# A four-helix minibinder against 7,8-dihydroneopterin aldolase

Target, a 7,8-dihydroneopterin aldolase from Bacilli: MDKIYLNQLAFYGYHGVLKEENELGQTFMVDLELLLDLKKAGVSDQVTDSIHYGEVYQKVKEIVEGKPVALIEALAEKIASELITQYDKLCACKVKVIKPNPPIAGHYQSVAVEIYREKTDYE

Starting binder, 82 residues: GRSIVELLEEIVATYERELRENGPSPVVEVALEHMRGKLAEWRAAGEDDSDEARRLRIYLERILNPRRYAERLEREFRRRQQ

Folding the sequences together gives this model.
């Protein structure tokens, strides 16, 4: 199955179980794989035969910068649900949400969830 | 202990150092922009002795010392297994 990749989308959000996370916020990163047939768009050279990835970016931005959730699992699910239900051409998507720790000289620790959803998961 | 402003200043300096030493990073740049905004807000508003301010200071200390934060979580997990 053909794919569109949107990688390393970075947004500032207030998700978390701690009140301080909800107050201070932090950066969240999103990686997307959008699974759809790209042959028609490749032949026609028409955006209407594909998915407008600028529009996808804005939808993800609205979700990540929107109403806080406690768990990044819930954030990933909201993103997958929005994309699958809004784009008829989208057969499936993979959504990875990364919650990085603040950078300390050469030290990174992060938590991530990755989910895979098909159109049939929302029927 | 350190004030929220002092802690936020150190966090901002840490992000600025990260960009200088390791080059551009959209993740760090987005965080830096927002932390500068938070710093400006707290400089203007001033800090009180509320429970909310105290909890925020503790949380900011953990951000600056993530190893200490991880050790605290491990201690709390062990206590729950009693």
């Amino acid at each position: 199955m053909d794919k569109i990749y949107l990688n390393q989308l970075a947004f500032y959000g207030y998700h978390g179980v701690l009140k301080e996370e909800n107050e201070l916020g932090q950066t969240f990163m999103v990686d997307l794989e959008l699974l759809l047939d790209l042959k028609k768009a490749g032949v026609s050279d028409q955006v209407t035969d594909s998915i407008h990835y600028g529009e996808v970016y804005q939808k993800v931005k609205e979700i990540v910068e929107g109403k806080p959730v406690a768990l990044i699992e819930a954030l990933a699910e909201k993103i997958a649900s929005e994309l699958i239900t809004q784009y008829d051409k989208l057969c499936a998507c993979k959504v990875k949400v990364i919650k990085p720790n603040p950078p300390i000289a050469g030290h990174y620790q992060s938590v991530a969830v990755e989910i895979y959803r098909e159109k049939t998961d929302y029927e | 202990g350190r004030s929220i402003v002092e802690l936020l200043e150190e966090i901002v300096a840490t992000y600025e150092r990260e960009l200088r030493e390791n080059g551009p990073s959209p993740v760090v740049e987005v965080a830096l922009e927002h932390m500068r905004g938070k710093l400006a807000e707290w400089r203007a508003a001033g800090e009180d002795d509320s429970d909310e301010a105290r909890r925020l200071r503790i949380y900011l200390e953990r951000i600056l010392n993530p190893r200490r934060y991880a050790e605290r979580l491990e201690r709390e997990f062990r206590r729950r297994q009693q």

The target site combines strands bearing Tyr12 and Thr27, a helix bearing Glu20, Glu23 and Leu24, and a loop around Pro103. Initially, the binder's second helix lies against the strands, its third against the target helix, and its first and fourth against the loop.

All structures here are computed, and the binding outcomes are derived from them, not measured. Each step mutates the best design so far, the incumbent, and is compared with it.

## Step 1: V30A, A31Q, Y59L, L60F

Together, these mutations render the binder less potent in prediction, and no reliable placement emerges. In the incumbent, Val30 and Ala31 of helix 2 face target Tyr12, while Tyr59 and Leu60 of helix 3 cover target Leu24. Reshaping both patches may spoil the fit, but no single mutation can be blamed.

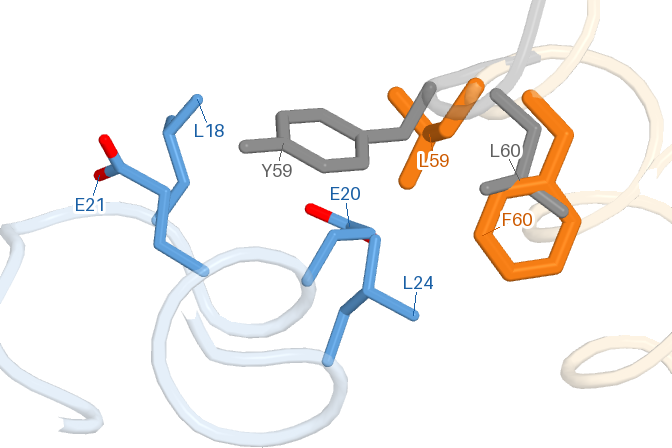
Y59L and L60F near target Leu18, Glu20, Glu21 and Leu24, with old side chains gray, new ones orange and target residues blue. Here and below, any dashes link polar atoms that lie close in one sampled model; the text follows the consensus of the predictions, so the two can differ.

## Step 2: E10A

Variant E10A is predicted to be affinity-preserving. Neither side chain at this helix 1 position keeps contact with the target, so the charge seems dispensable. Elsewhere, binder Met35 leaves target Tyr12 at no evident cost. The incumbent stays.

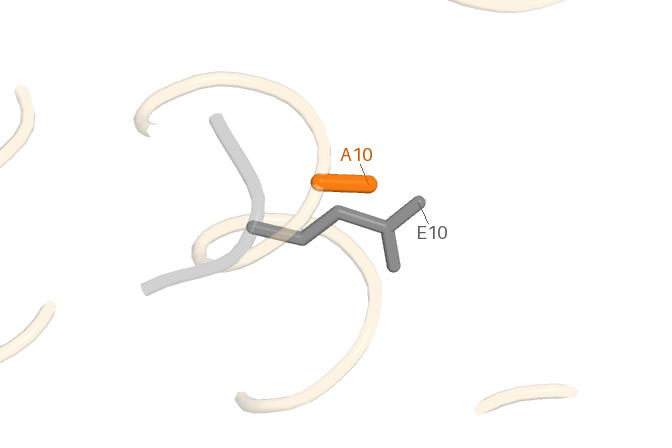
E10A, with no target residue close enough to draw.

## Step 3: P26Q

Under P26Q, computed affinity holds steady. Early in helix 2, proline only grazes target Ala10, whereas the longer glutamine rests against it. The binder shifts and gains helix 4 contacts, including a hydrogen bond from its Tyr69 to target Glu21. These bring no net benefit, and the mutation is set aside.

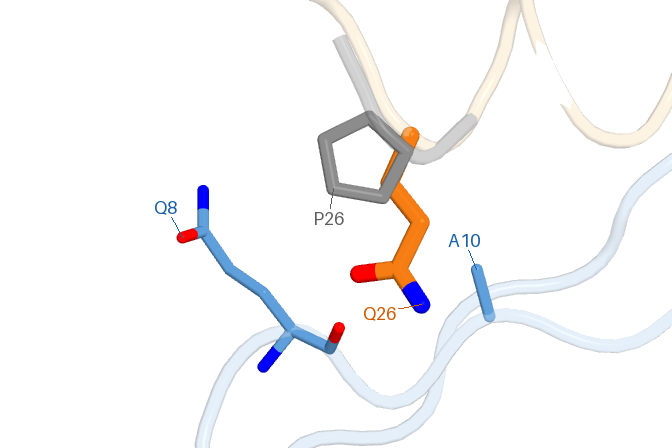
P26Q beside target Gln8 and Ala10.

## Step 4: Y59N

Y59N leaves the binder neither more nor less potent in the model. The helix 3 tyrosine spans target Leu18, Glu20, Glu21 and Leu24. The smaller asparagine keeps Glu20 and Leu24 and hydrogen-bonds to target Glu23. As the binder shifts, its Val27 and Val30 gain contacts and its Met35 and Lys38 lose some, in what looks like an even trade. Tyr59 stays.

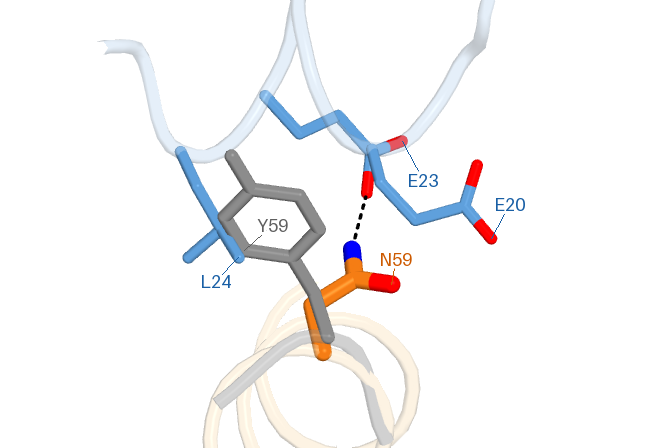
Y59N beside target Glu20, Glu23 and Leu24.

## Step 5: L56G

Variant L56G is computed to be affinity-lowering, and its placement becomes uncertain. The leucine only brushes target Glu20, so lost contact explains little. More plausibly, the flexibility of glycine weakens helix 3. The mutation is dropped.

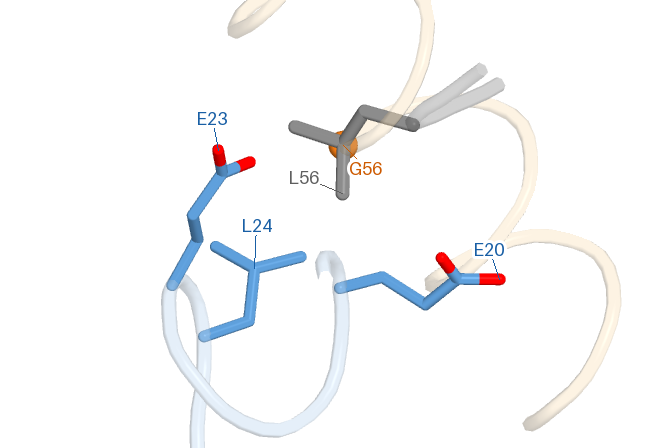
L56G near target Glu20, Glu23 and Leu24.

## Step 6: E18P

Under E18P, predicted affinity is about unchanged, though the lack of a reliable placement makes this doubtful. Binder Glu18, in helix 1, lies against target Pro103. Proline cannot donate the backbone hydrogen bond a helix normally uses, so the tie is weak evidence of tolerance. The incumbent stands.

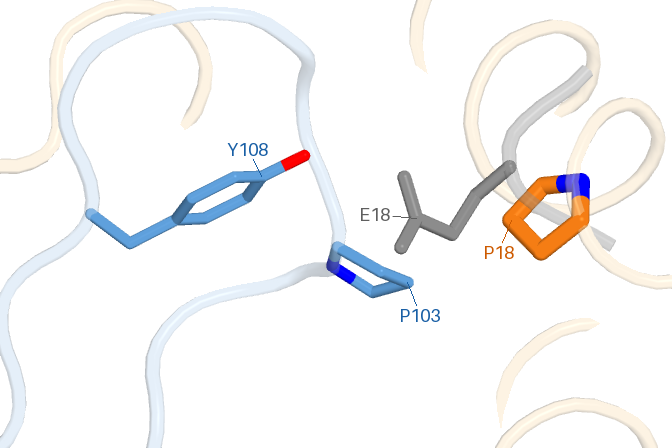
E18P near target Pro103 and Tyr108.

## Step 7: P26Q, D51E, A53R, R62K

This set renders the binder more potent in prediction and becomes the incumbent. Binder Gln26 again settles against target Ala10, while the three helix 3 positions make no lasting target contact before or after. Since P26Q alone was neutral, the gain presumably needs at least one of the others, but the contacts do not show how.

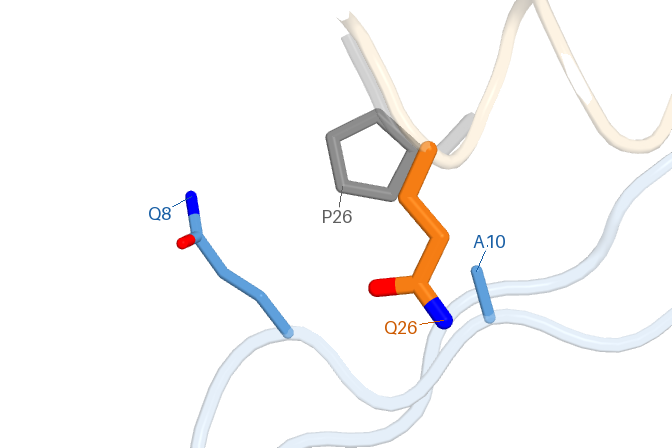
P26Q, one of this step's mutations, beside target Gln8 and Ala10.

## Step 8: E18M, H34L, M35V, P66Y

This variant is predicted to be strongly affinity-lowering, finds no dependable binding position and is discarded. In the incumbent, His34 and Met35 of helix 2 both meet target Tyr12, and Met35 also reaches target Leu24. Binder Glu18 skims target Pro103, and Pro66 in helix 4 has no steady partner. Disturbed packing around Tyr12 is one possible cause, but the mutations cannot be separated.

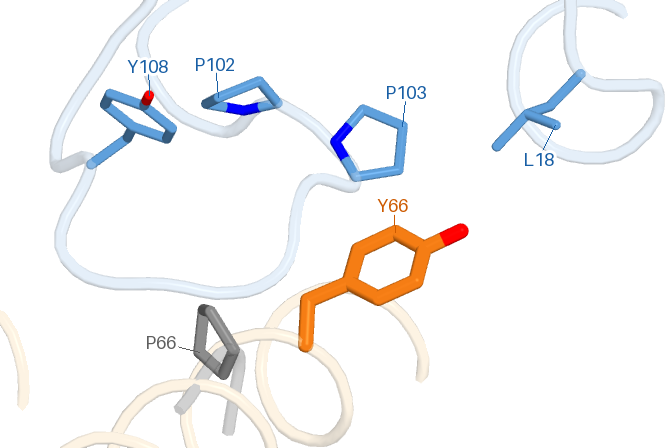
P66Y, one of this step's mutations, near target Leu18, Pro102, Pro103 and Tyr108.

## Step 9: V28T

Under V28T, modelled affinity goes down. Both side chains at this helix 2 position touch target Pro103, and binder Glu18 now does too. Threonine nearly matches valine in shape but replaces a methyl with a hydroxyl, which probably suits the nonpolar proline ring less well. Val28 is retained.

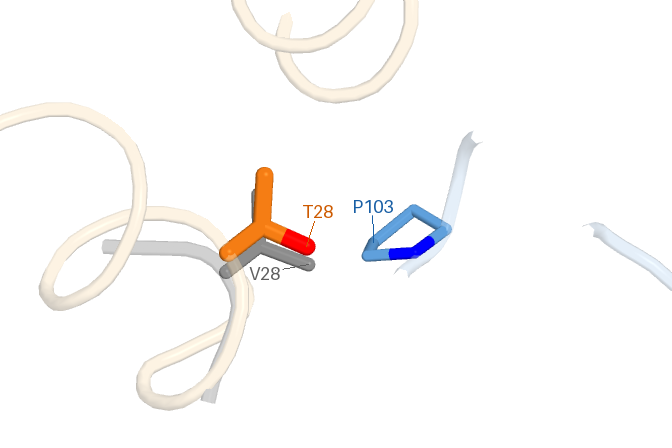
V28T against target Pro103.

## Step 10: M35H

M35H renders the binder far more potent in prediction and is carried forward. Methionine at this helix 2 position touches target Tyr12 and Leu24, whereas histidine engages only Tyr12. The binder repositions: its Gln26 hydrogen-bonds to the backbone of target Gln8, and its Val27 reaches target Pro100. Meanwhile, binder Lys38 releases target Glu23 and Leu24, and binder Thr14 leaves target Ile104. Pairing imidazole with the tyrosine ring may seat helix 2 better along the strands.

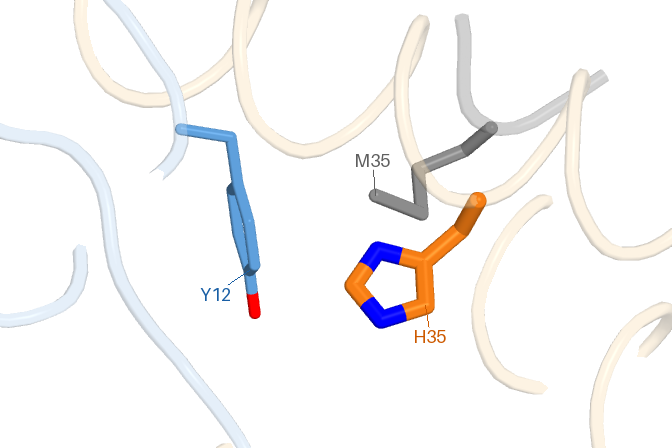
M35H against target Tyr12.

## Step 11: Y15K, E18D, P66Y, E76Y

This variant is modelled as sharply affinity-lowering, with no trustworthy placement, and is rejected. In the incumbent, Glu18 of helix 1 touches target Pro103 and Pro66 of helix 4 touches target Ile104. Binder Tyr15 and Glu76, in the same two helices, lack steady partners. P66Y also appeared in step 8, which makes it suspect without isolating it.

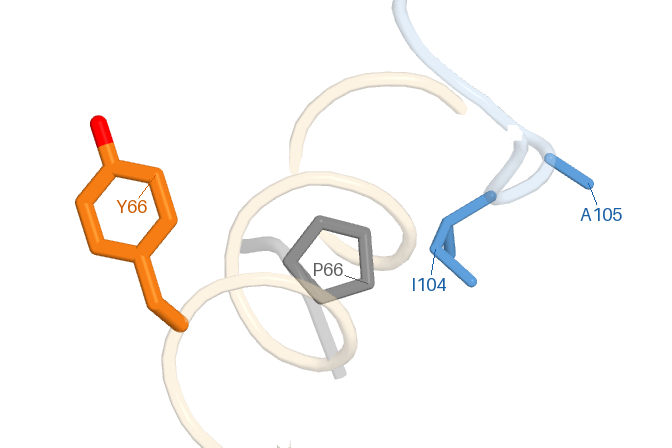
P66Y, one of this step's mutations, near target Ile104 and Ala105.

## Step 12: E76S

Under E76S, predicted affinity goes up, giving a new incumbent. Glutamate at this helix 4 position makes no lasting target contact, but serine hydrogen-bonds to target Glu20. The likely benefit is that a small hydroxyl donor replaces a negative charge near an acidic residue.

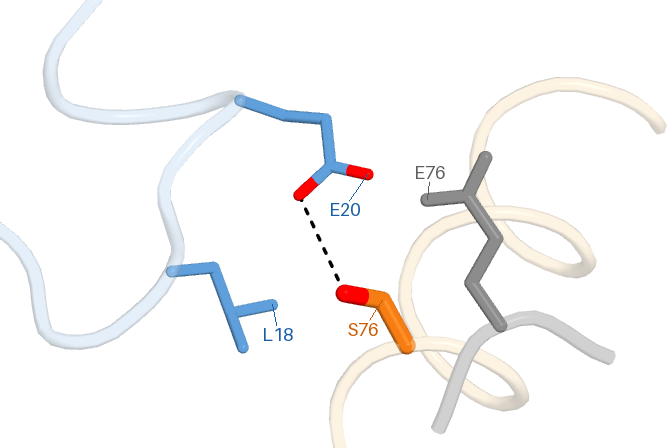
E76S beside target Leu18 and Glu20.

## Step 13: S25A, Q26H, V28I, S76A

These mutations render the binder much less potent in the model and are not kept. Binder position 25, in a loop, stays clear of the target. In helix 2, His26 preserves glutamine's contacts with target Gln8 and Ala10, and Ile28 still meets target Pro103. Binder Ala76, however, cannot hydrogen-bond to target Glu20. Elsewhere, binder Ile58 leaves target Leu24 and binder Lys62 reaches target Pro102. The lost bond may contribute, but its share is unknown.

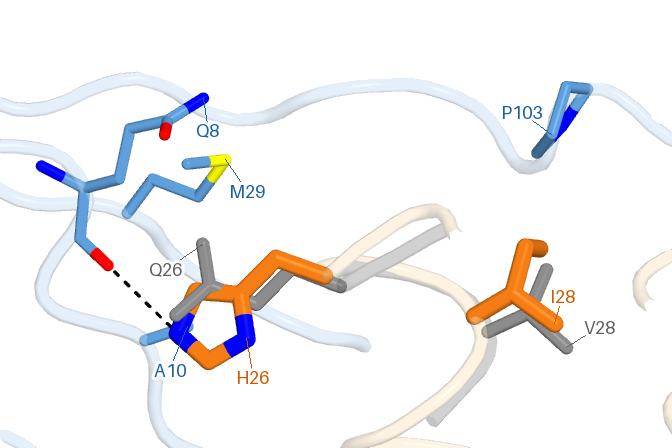
Q26H and V28I near target Gln8, Ala10, Met29 and Pro103.

## Step 14: P66R

Variant P66R is predicted to be strongly affinity-lowering, and no reliable arrangement is found. The helix 4 proline rests on target Ala105, beside a nonpolar loop that may poorly accommodate a long, charged arginine. Proline may also help set the helix's geometry. Either reading fits the earlier P66Y variants, and Pro66 stays.

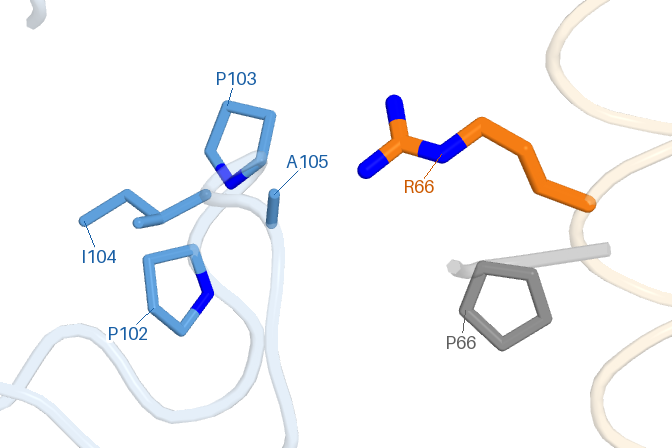
P66R near target Pro102, Pro103, Ile104 and Ala105.

## Step 15: S25A, A31L, Y69R, R72F

Under these mutations, computed affinity drops steeply and the placement becomes uncertain. In the incumbent, Ala31 of helix 2 sits against target Tyr12. In helix 4, Tyr69 covers target Leu24 and Arg72 grazes target Glu20, while the binder's loop residue Ser25 has no steady contact. Leucine may crowd Tyr12, and arginine may suit Leu24 poorly, but neither is tested alone. The incumbent stays.

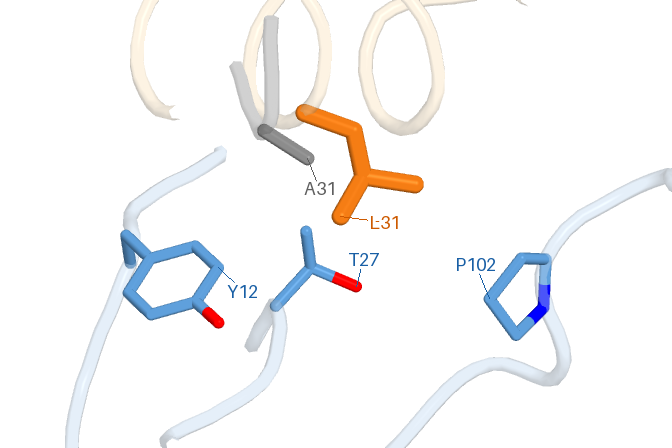
A31L, one of this step's mutations, near target Tyr12, Thr27 and Pro102.

## Step 16: L56R

L56R renders the binder more potent in prediction and is adopted. The helix 3 leucine has no steady target contact, and arginine only brushes target Glu23 and Leu24. A positive charge near this acidic helix may help even without a salt bridge. Unlike the glycine of step 5, arginine also favors helical structure.

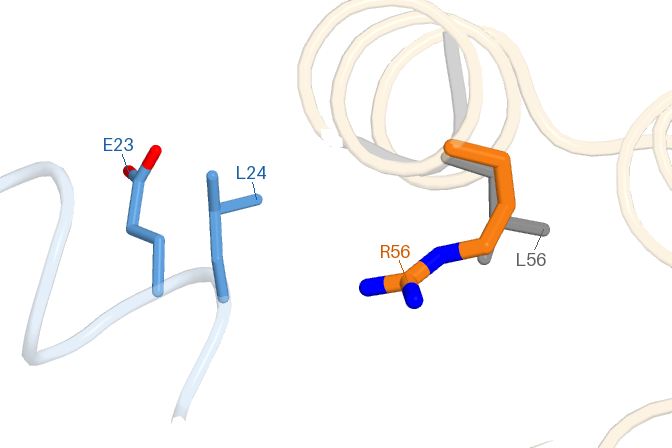
L56R near target Glu23 and Leu24.

## Step 17: E18P

On the present incumbent, E18P is computed to be strongly affinity-lowering. Binder Glu18 lightly touches target Pro103 and Ile104, and proline grazes only Ile104. The binder shifts, separating its Arg54 and Arg55 from target Glu23, and Arg55 from target Leu24. New links from binder Tyr69 to the target's Leu24 backbone and from binder Arg75 to target Glu20 do not compensate. Given the doubtful tie in step 6, any distortion of helix 1 may matter more in this later arrangement. Glu18 is kept.

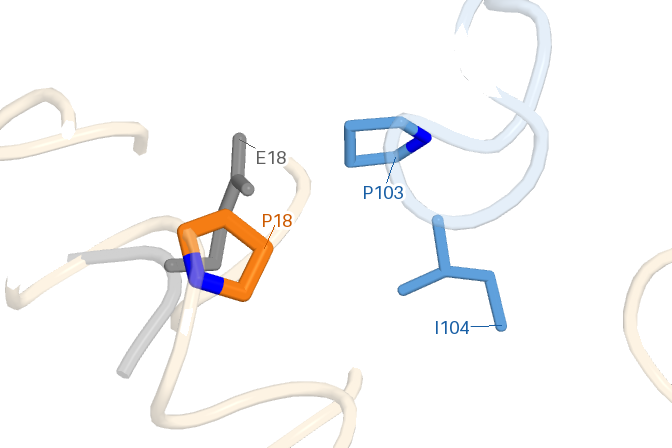
E18P near target Pro103 and Ile104.

## Step 18: H35I

Under H35I, predicted affinity falls sharply, and the mutation is rejected. Histidine lies against target Tyr12, whereas isoleucine only skims Tyr12 and target Leu24. In the shifted complex, binder Val30 loses target Ala10, and binder Arg54 and Arg55 lose target Glu23. The gains, including a salt bridge from binder Arg56 to Glu23, do not offset this. Histidine outperforms both methionine and isoleucine, suggesting that its flat, polar ring matters more than hydrophobicity.

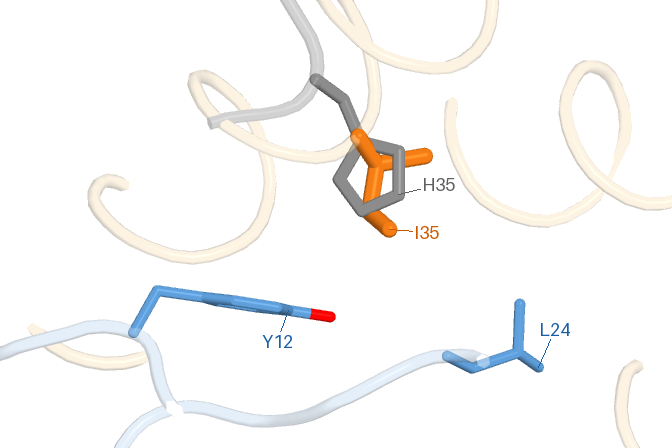
H35I near target Tyr12 and Leu24.

## The resulting design

The best design overall comes from step 16: GRSIVELLEEIVATYERELRENGPSQVVEVALEHHRGKLAEWRAAGEDDSEERRRRRIYLEKILNPRRYAERLERSFRRRQQ

It carries P26Q, M35H, D51E, A53R, L56R, R62K and E76S. Its interface is modelled with confidence, and it is predicted to bind far better than the starting binder.

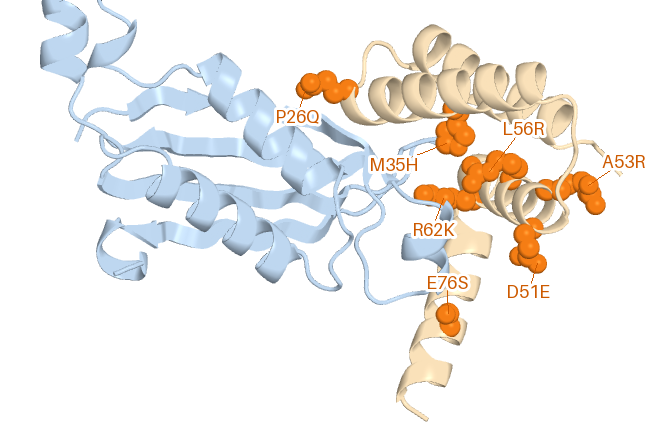
The final complex, with the target pale blue, the binder pale orange and side chains that differ from the start as orange spheres.

## What the target wants from a binder

The predictions favor a helix seated along the target's strands. Binder Val30, Ala31, His34 and His35 surround target Tyr12, with histidine clearly preferred at position 35, and His34 also hydrogen-bonds to target Tyr14. Binder Gln26 and Val27 form hydrogen bonds with target Gln8 and Thr27, while nonpolar Val28 meets target Pro103.

Near the target's acidic helix, they favor positive charges and hydrogen-bond donors: binder Arg54 pairs with target Glu23, Arg56 lies nearby, and Ser76 bonds to target Glu20. Binder Ile58 and Tyr69 cover target Leu24, and binder Leu73 and Phe77 cover target Leu18, though none of these four is tested alone.

In the binder, the predictions argue against threonine at 28, isoleucine at 35, glycine at 56, arginine and possibly tyrosine at 66, and proline at 18 once the interface takes its later form.